# Reading a minibinder interface on 7,8-dihydroneopterin aldolase

Target, 7,8-dihydroneopterin aldolase from the Terrabacteria group: MTQHHDRVRIQGLRLNCIIGLNEWERLVQQEVLIDITLHVDTRKAGESDDVSDTVNYRTVAKKVIEHVTGSRYKLVEALAENIARLSLEEPGAVAVEVSVRKPGAVRNADAVGVDITRRRAS

Starting minibinder, 91 residues: GVEYPVEITRNRTNGTLLFKIYDDDEDDVGVVVYDSEGNALVISEDPDLKKKIERNFEAFLEKNKEIVDALMDPDNNEIPDVVDDRVITLN

Co-folded model of the target and the binder:
Amino acid sequence: MTQHHDRVRIQGLRLNCIIGLNEWERLVQQEVLIDITLHVDTRKAGESDDVSDTVNYRTVAKKVIEHVTGSRYKLVEALAENIARLSLEEPGAVAVEVSVRKPGAVRNADAVGVDITRRRAS
Amino acid sequence: GVEYPVEITRNRTNGTLLFKIYDDDEDDVGVVVYDSEGNALVISEDPDLKKKIERNFEAFLEKNKEIVDALMDPDNNEIPDVVDDRVITLN
Repeated sequence: MTQHHDRVRIQGLRLNCIIGLNEWERLVQQEVLIDITLHVDTRKAGESDDVSDTVNYRTVAKKVIEHVTGSRYKLVEALAENIARLSLEEPGAVAVEVSVRKPGAVRNADAVGVDITRRRAS
Repeated sequence: GVEYPVEITRNRTNGTLLFKIYDDDEDDVGVVVYDSEGNALVISEDPDLKKKIERNFEAFLEKNKEIVDALMDPDNNEIPDVVDDRVITLN
């Protein structure tokens, strides 16, 4: 039987945080754009229509929002890594894809960003 | 005066514009945080450049009123959040 992980998505989180290496960046809130994709099996929830069978994307979003808005990372990679770690605390998520974009970070580009994938250990 | 490239980035969450002012080496030498109430905070490690930005920023806003007004409009989705084809003249 072919097994494919279903995906639960939190897309388009716009959050302000301190991010970047420049001295002005240590002083100025900048908007970051975050997408989170949780790799889960949704079949049980789809069959039961029971909220107890679904991954709790609201809990993930709340944790991420709280963490990011209080954060002061220098690198987008560090921000993304910590979002992934928090997301994988959700039971039932076997992997997570995280996208972080920083608009206007490099002249002549719309954004600079990182896309990472992290899997739950064993 | 000398012309410096300016990149304008709209922050949709808090309604501010971030103006980054670049030198010939593509380094950002000054930043202006411009809020919805019309307050401008200028940040630069070069005190002389900071004063020049402060002195010339209102003229820059007036010259670029159409694009600044468009970026400040939260309902305008017809322009990108980053506009990077502007210049400021610093005297």

The target site includes a helical patch around W24, strands carrying R14, N16 and E31, and a stretch from P103 to D110 whose loop presents R107. All structures and binding effects here are computed, with none measured.

Each mutant is compared with the parent, the best design so far, and its edits are dropped unless it becomes the new parent. Edits are always in the binder, and target residues are marked as such.

## Mutant 1

Q: What do T13V and E26Q do to predicted affinity?

A: They lower it sharply. Valine at loop position 13 lies against target R14, L15, N16 and E31 but loses threonine's hydrogen bonds to that glutamate. Q26 reduces a salt bridge with target R107 to a hydrogen bond. Either loss could be responsible.

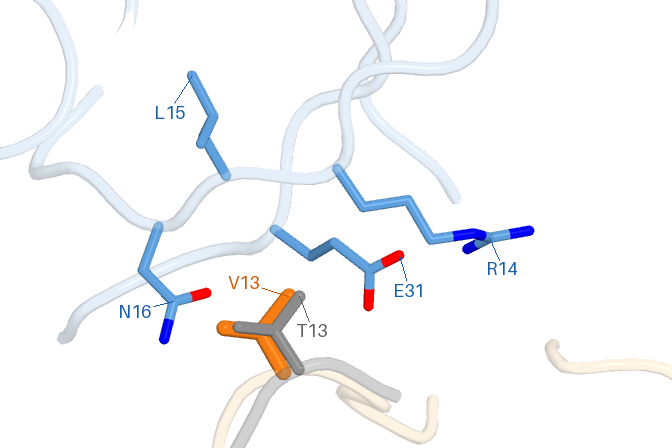
T13V beside target R14, L15, N16 and E31, with the old side chain gray, the new one orange and target residues blue. Only one of the repeated predictions is pictured each time, with dashes for its possible hydrogen bonds; a bond that most other predictions lack is treated as absent in the text.

## Mutant 2

Q: Would E7K, R10E and E45L make a stronger or weaker candidate?

A: Much weaker, the prediction says. In the parent, first-strand E7 rests on target G104, R10 grazes target E31, and loop residue E45 meets target E23. The mutant cannot be placed reliably, so its contacts offer no explanation.

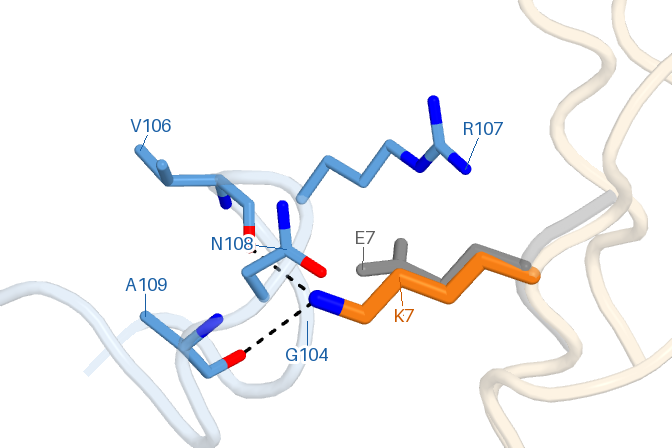
E7K with target G104 and V106 to A109.

## Mutant 3

Q: Would one anticipate poorer predicted binding with P5Y, D28M and V82W?

A: Yes, weaker binding is predicted. Loop residue 82 trades packing on target P103 and G104 for a hydrogen bond to target D110, and binder T9 and E7 leave the same patch. Tryptophan may be too bulky here. Y5 only brushes target R107, while M28 replaces hydrogen bonds with packing on target W24.

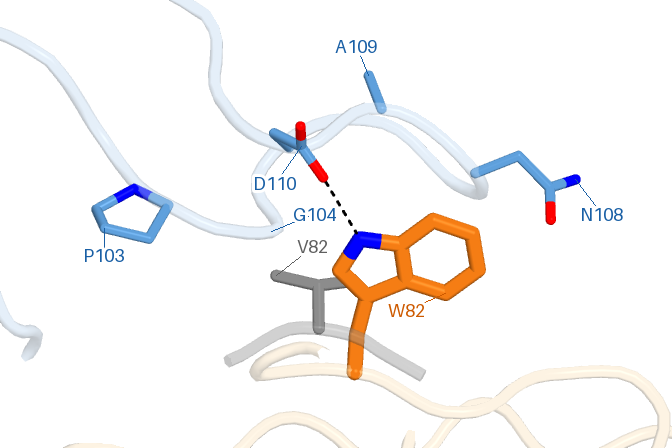
V82W with target P103, G104 and N108 to D110.

## Mutant 4

Q: How do E7T, N11D and N14K change predicted affinity?

A: They cut it substantially. First-strand D11 keeps the hydrogen bond to target N16 but puts a negative charge beside target E31, a plausible source of repulsion. T7 gives up contact with target G104, while K14 reaches target N16 and hydrogen-bonds to target Q29.

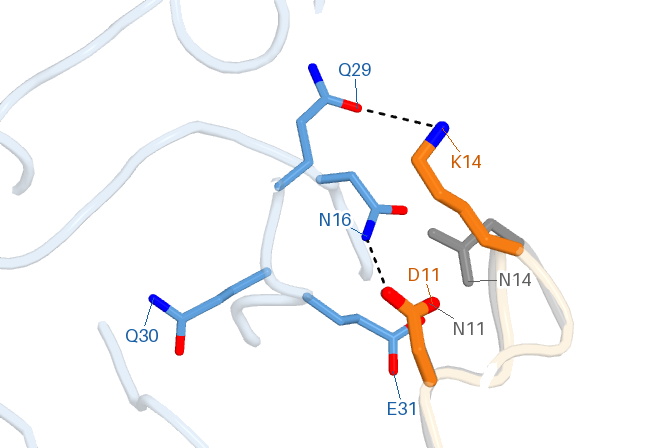
N11D and N14K with target N16, Q29, Q30 and E31.

## Mutant 5

Q: Is the mutant with E7K, N11K and V82H a stronger or weaker candidate?

A: Far weaker, by computation. The edits replace side chains that meet target G104, N16, E31 and P103 in the parent. No dependable bound arrangement emerges, which leaves the cause open.

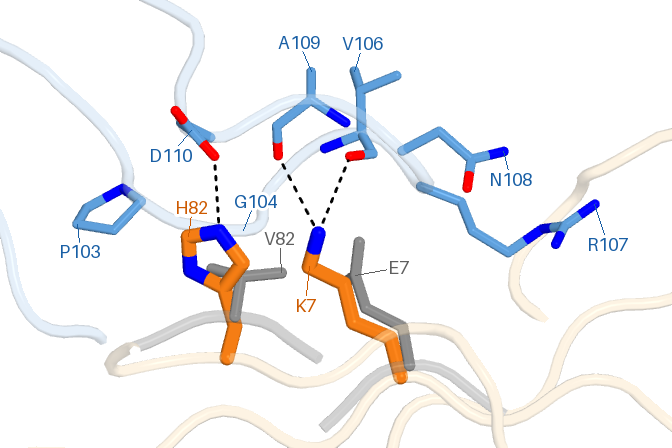
E7K and V82H with target P103, G104 and V106 to D110.

## Mutant 6

Q: Should T9S, R12H and E45N be expected to weaken binding?

A: Yes, much weaker binding is expected. Serine lacks threonine's methyl group, and strand position 9 loses its hold on target P103, perhaps a costly gap. H12 retains the backbone hydrogen bond to target E31, and N45 replaces a like-charge pairing with a hydrogen bond to target E23.

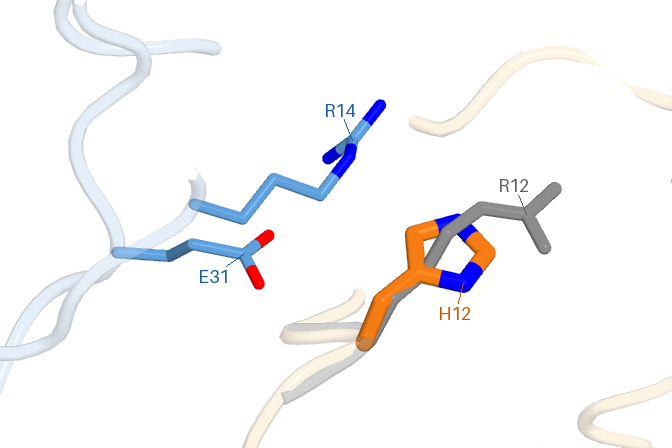
R12H with target R14 and E31.

## Mutant 7

Q: What happens to predicted affinity with D28V, I79V and D84S?

A: It rises, and this mutant becomes the parent. Binder loop residue 28 exchanges hydrogen bonds to target N22 and W24 for packing against that tryptophan, whose ring may suit a nonpolar neighbour. V79 has no stable target contact. S84 loses its hydrogen bond to the target N108 backbone, while binder E7 gains one. No edit can be credited alone.

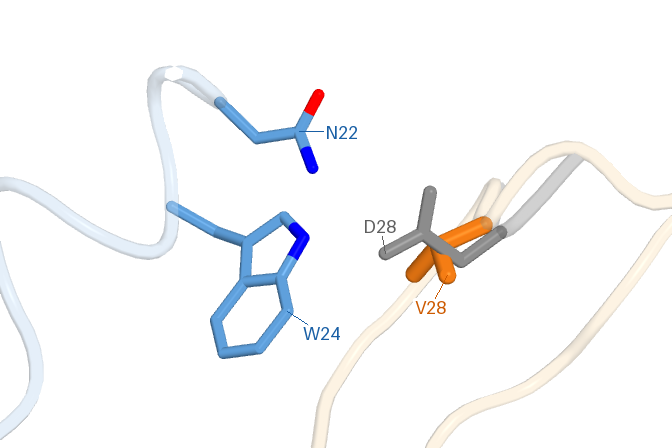
D28V with target N22 and W24.

## Mutant 8

Q: Would E26L and S84N give a stronger or weaker candidate?

A: Weaker, it seems from the prediction. Loop residue L26 touches target R107 but cannot form glutamate's salt bridge, a likely cost. N84 adds a backbone hydrogen bond to that arginine, while binder P5 and E7 lose contact with it.

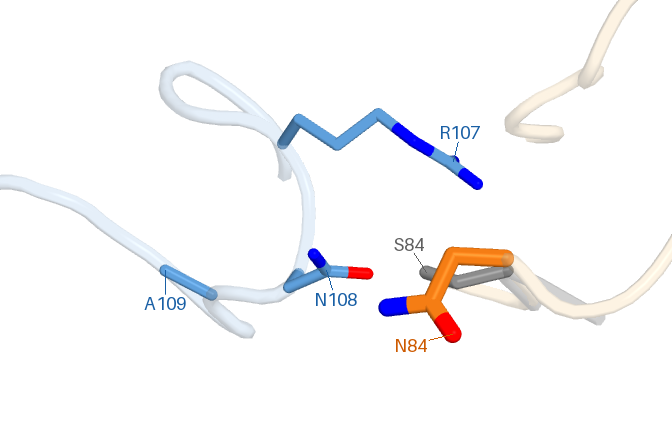
S84N with target R107, N108 and A109.

## Mutant 9

Q: Is weaker binding expected from T13I, E26M and E45D?

A: Yes, a large drop is predicted. Like valine, isoleucine at 13 covers the target strands without hydrogen-bonding to target E31. M26 forfeits the salt bridge to target R107, and the shorter D45 scarcely reaches target E23. The two polar losses again come together and cannot be weighed separately.

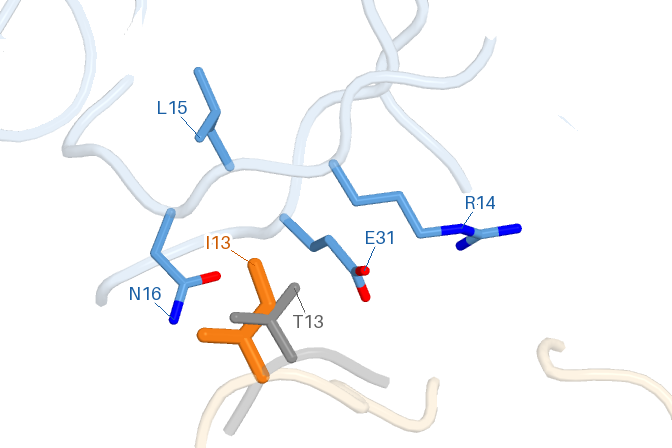
T13I with target R14, L15, N16 and E31.

## Mutant 10

Q: What do P5A, R12N and E26F do to computed affinity?

A: They reduce it greatly. F26 substitutes packing for the salt bridge to target R107, and the small A5 hardly meets that arginine. N12 keeps its backbone bond to target E31 but leaves target R14. A looser grip on both arginines may explain the result.

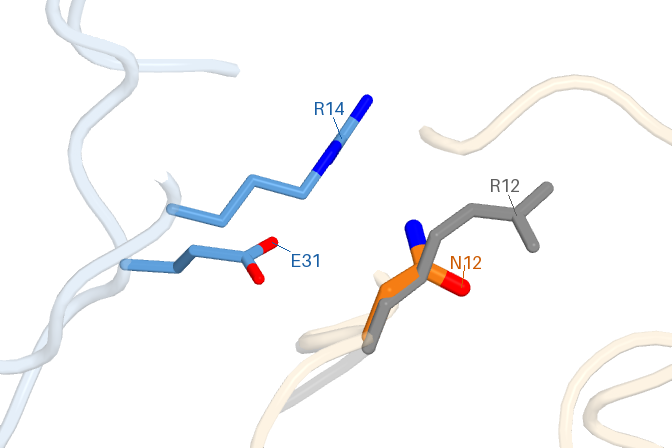
R12N with target R14 and E31.

## Mutant 11

Q: Do T9V and N14K make a stronger or weaker candidate?

A: Stronger, as modelled, and both edits pass into the parent. Valine is close to threonine in shape and keeps the strand's contact with target P103, possibly matching that nonpolar ring better. Loop residue K14 settles against target N16, which asparagine only skims. Either could supply the gain.

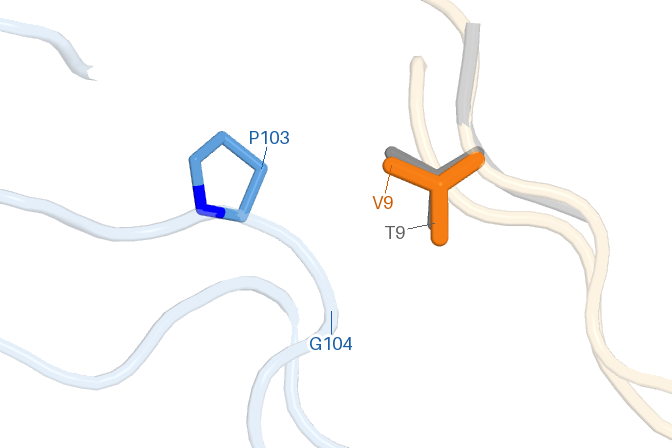
T9V with target P103 and G104.

## Mutant 12

Q: Is poorer binding expected with E7T, Y22W and S84D?

A: No, better binding is expected, making this the new parent. On the second strand, the larger ring of W22 covers target V106 as well as R107. D84 restores the starting hydrogen bond to the target N108 backbone, while T7 surrenders its own and barely reaches target R107. The wider aromatic contact may contribute.

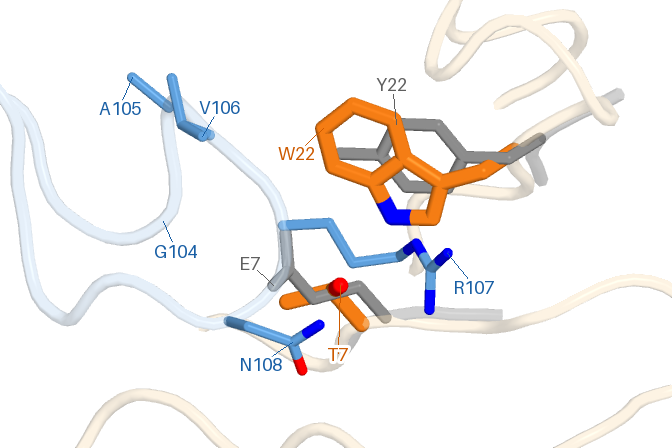
Y22W and E7T with target G104 to N108.

## Mutant 13

Q: How does predicted affinity respond to N11D, V31E and D84V?

A: It falls steeply. There is no trustworthy placement from which to read new contacts. Judging from the parent, D11 would face the like charge of target E31, binder E31 would bring a charge against target W24, and V84 would lack a side-chain bond to target N108.

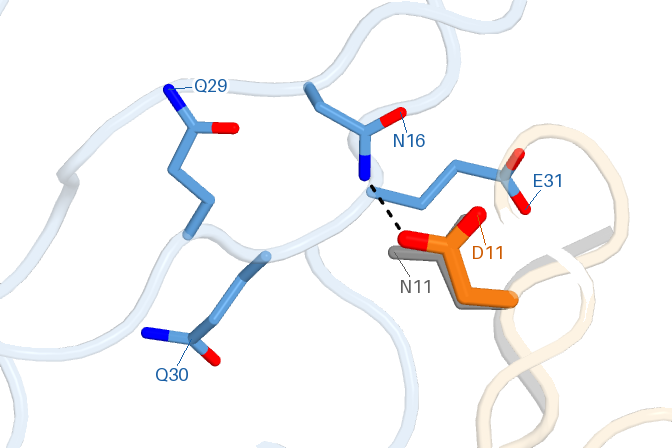
N11D with target N16, Q29, Q30 and E31.

## Mutant 14

Q: Would P5Y and V33W yield a stronger or weaker candidate?

A: Neither; predicted binding is about equivalent, and the parent stays. Both strand positions keep their partners, Y5 on target R107 and W33 on target V28. Binder D84 gains packing while V9 loses it. Large rings appear tolerated here, without net benefit.

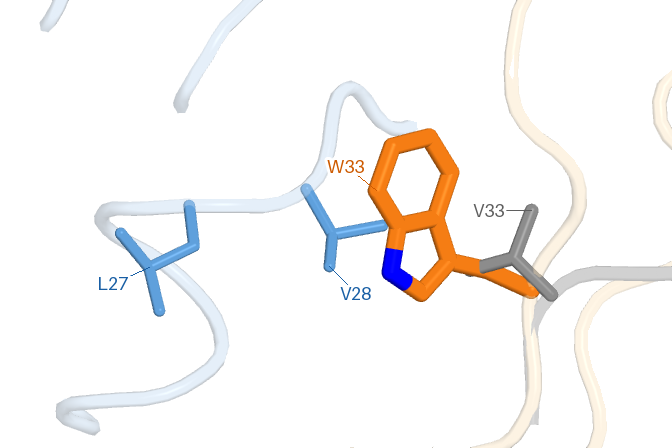
V33W with target L27 and V28.

## Mutant 15

Q: Is weaker binding predicted with R12E, K14L and E45H?

A: No, comparable binding is predicted, so the parent is unchanged. E12 forms a salt bridge with target R14, and H45 hydrogen-bonds to target E23, each replacing a like-charge pairing. L14 keeps target N16 but loses target Q29. The contacts do not clearly explain why better charge matching in these loops brings no gain.

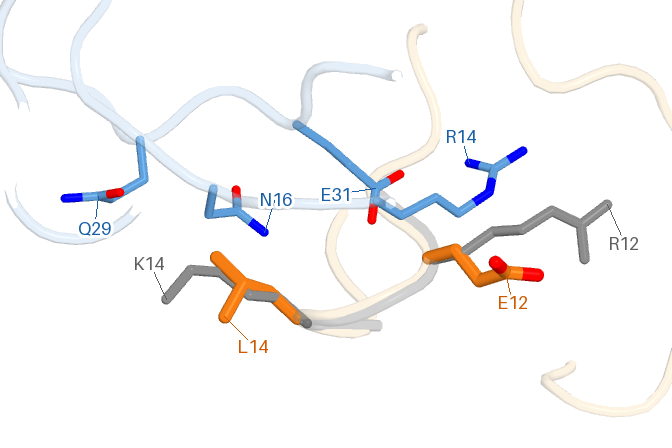
R12E and K14L with target R14, N16, Q29 and E31.

## Mutant 16

Q: What do E26Y and V31W do to modelled affinity?

A: They lower it markedly. Y26 gives up the salt bridge to target R107. Third-strand W31 spreads from target W24 to target E25 and Q30, but binder L18 and K20 lose their packing on target W24, suggesting that the big ring crowds its neighbours.

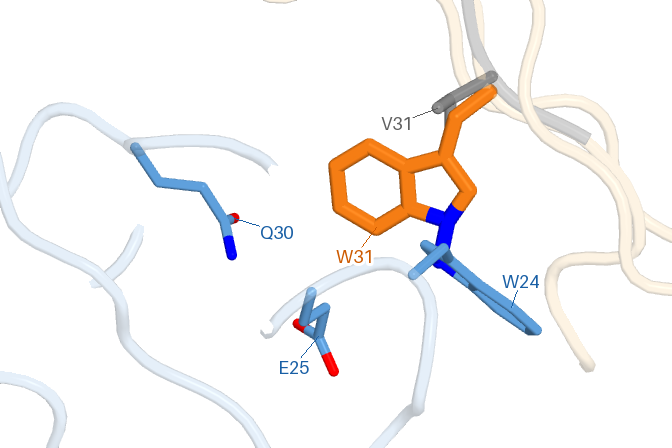
V31W with target W24, E25 and Q30.

## Mutant 17

Q: Is the candidate stronger or weaker with L18E, L49I and D84S?

A: Weaker, the computation suggests. Second-strand residue 18 leaves target W24 and only skirts target V28, Q29 and Q30; glutamate probably suits the ring less than leucine does. S84 drops the hydrogen bond to target N108. Helix position 49 makes no lasting target contact either way.

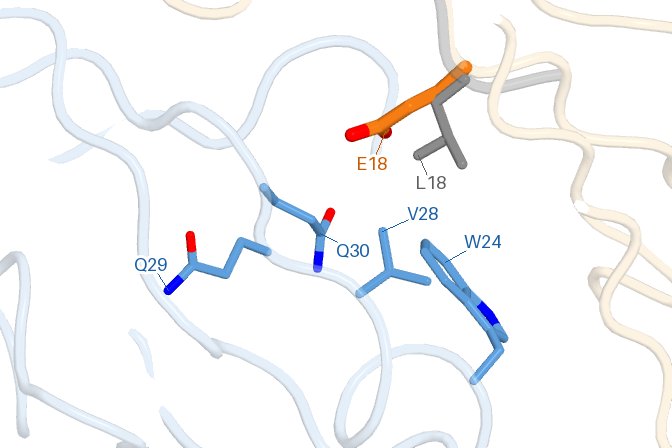
L18E with target W24, V28, Q29 and Q30.

## Mutant 18

Q: Is the mutant with R12G and D84E expected to bind less well than the parent?

A: Yes, weaker binding is expected. G12 keeps the backbone bond to target E31 but has no side chain to lay against target R14, and may loosen the loop. E84 preserves the bond to target N108 and adds packing. Binder L18 also shifts from target W24 to target V28.

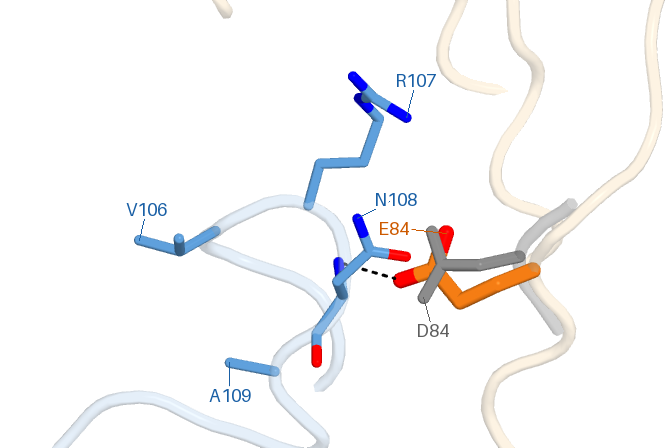
D84E with target V106 to A109.

## Mutant 19

Q: What is the predicted effect of T13H, K20M and V31Y on affinity?

A: A large decrease. H13 retains the backbone bond to target E31 but loses threonine's side-chain bonds to target N16 and E31. Second-strand M20 touches target G104 without lysine's hydrogen bond and leaves target W24, which Y31 still contacts. The missing hydrogen bonds are a plausible cause.

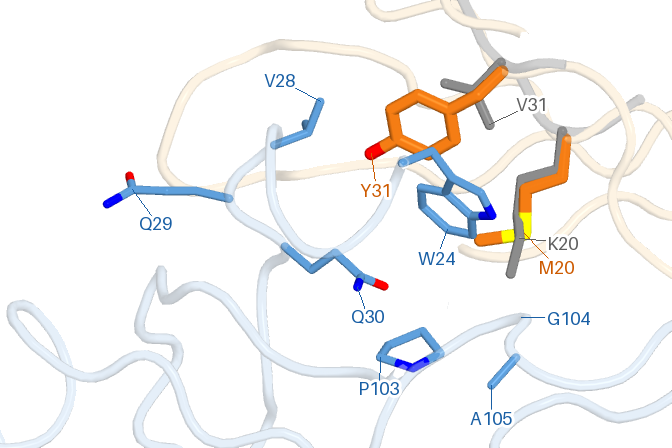
K20M and V31Y with target W24, V28 to Q30 and P103 to A105.

## The resulting design

Mutant 12 is the best overall, with predicted binding far better than the start. It carries E7T, T9V, N14K, Y22W, D28V and I79V, with position 84 back at aspartate.

Final sequence: GVEYPVTIVRNRTKGTLLFKIWDDDEDVVGVVVYDSEGNALVISEDPDLKKKIERNFEAFLEKNKEIVDALMDPDNNEVPDVVDDRVITLN

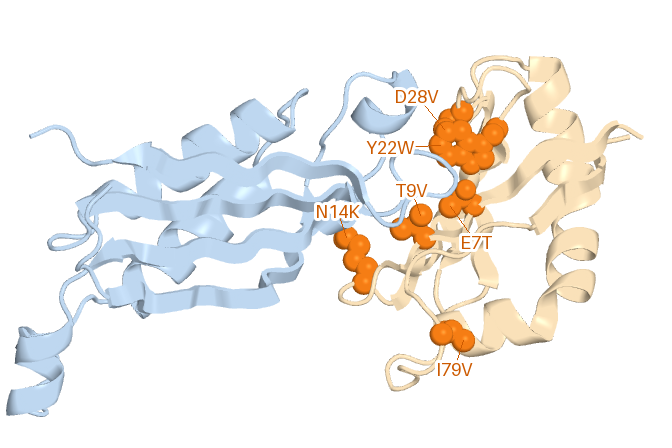
The whole final complex, target pale blue and binder pale orange, with side chains that differ from the start as orange spheres.

## What this target wants

Every mutant combines edits, so preferences at single positions are inferences. Along the target strands, the predictions favor small, neutral hydrogen-bonding side chains: binder N11 and T13, facing target N16 and E31. Every mutant with a charge at 11 or without the hydroxyl at 13 fares much worse.

At target R107, they favor glutamate at binder position 26, since all mutants lacking its salt bridge fall behind. Nearby, the best design uses a broad ring at 22, aspartate at 84 for the target N108 backbone, and compact valines at 9 and 82 against target P103.

Around target W24, they favor modest nonpolar side chains at binder positions 18, 28, 31 and 43, with K20 also bonding to the target G104 backbone. They argue against charge at 18 or 31, large rings at 31 or 82, and glycine at 12. Extra bulk at 5 and 33, or better charge matching at 12 and 45, appears tolerated but brings no predicted gain.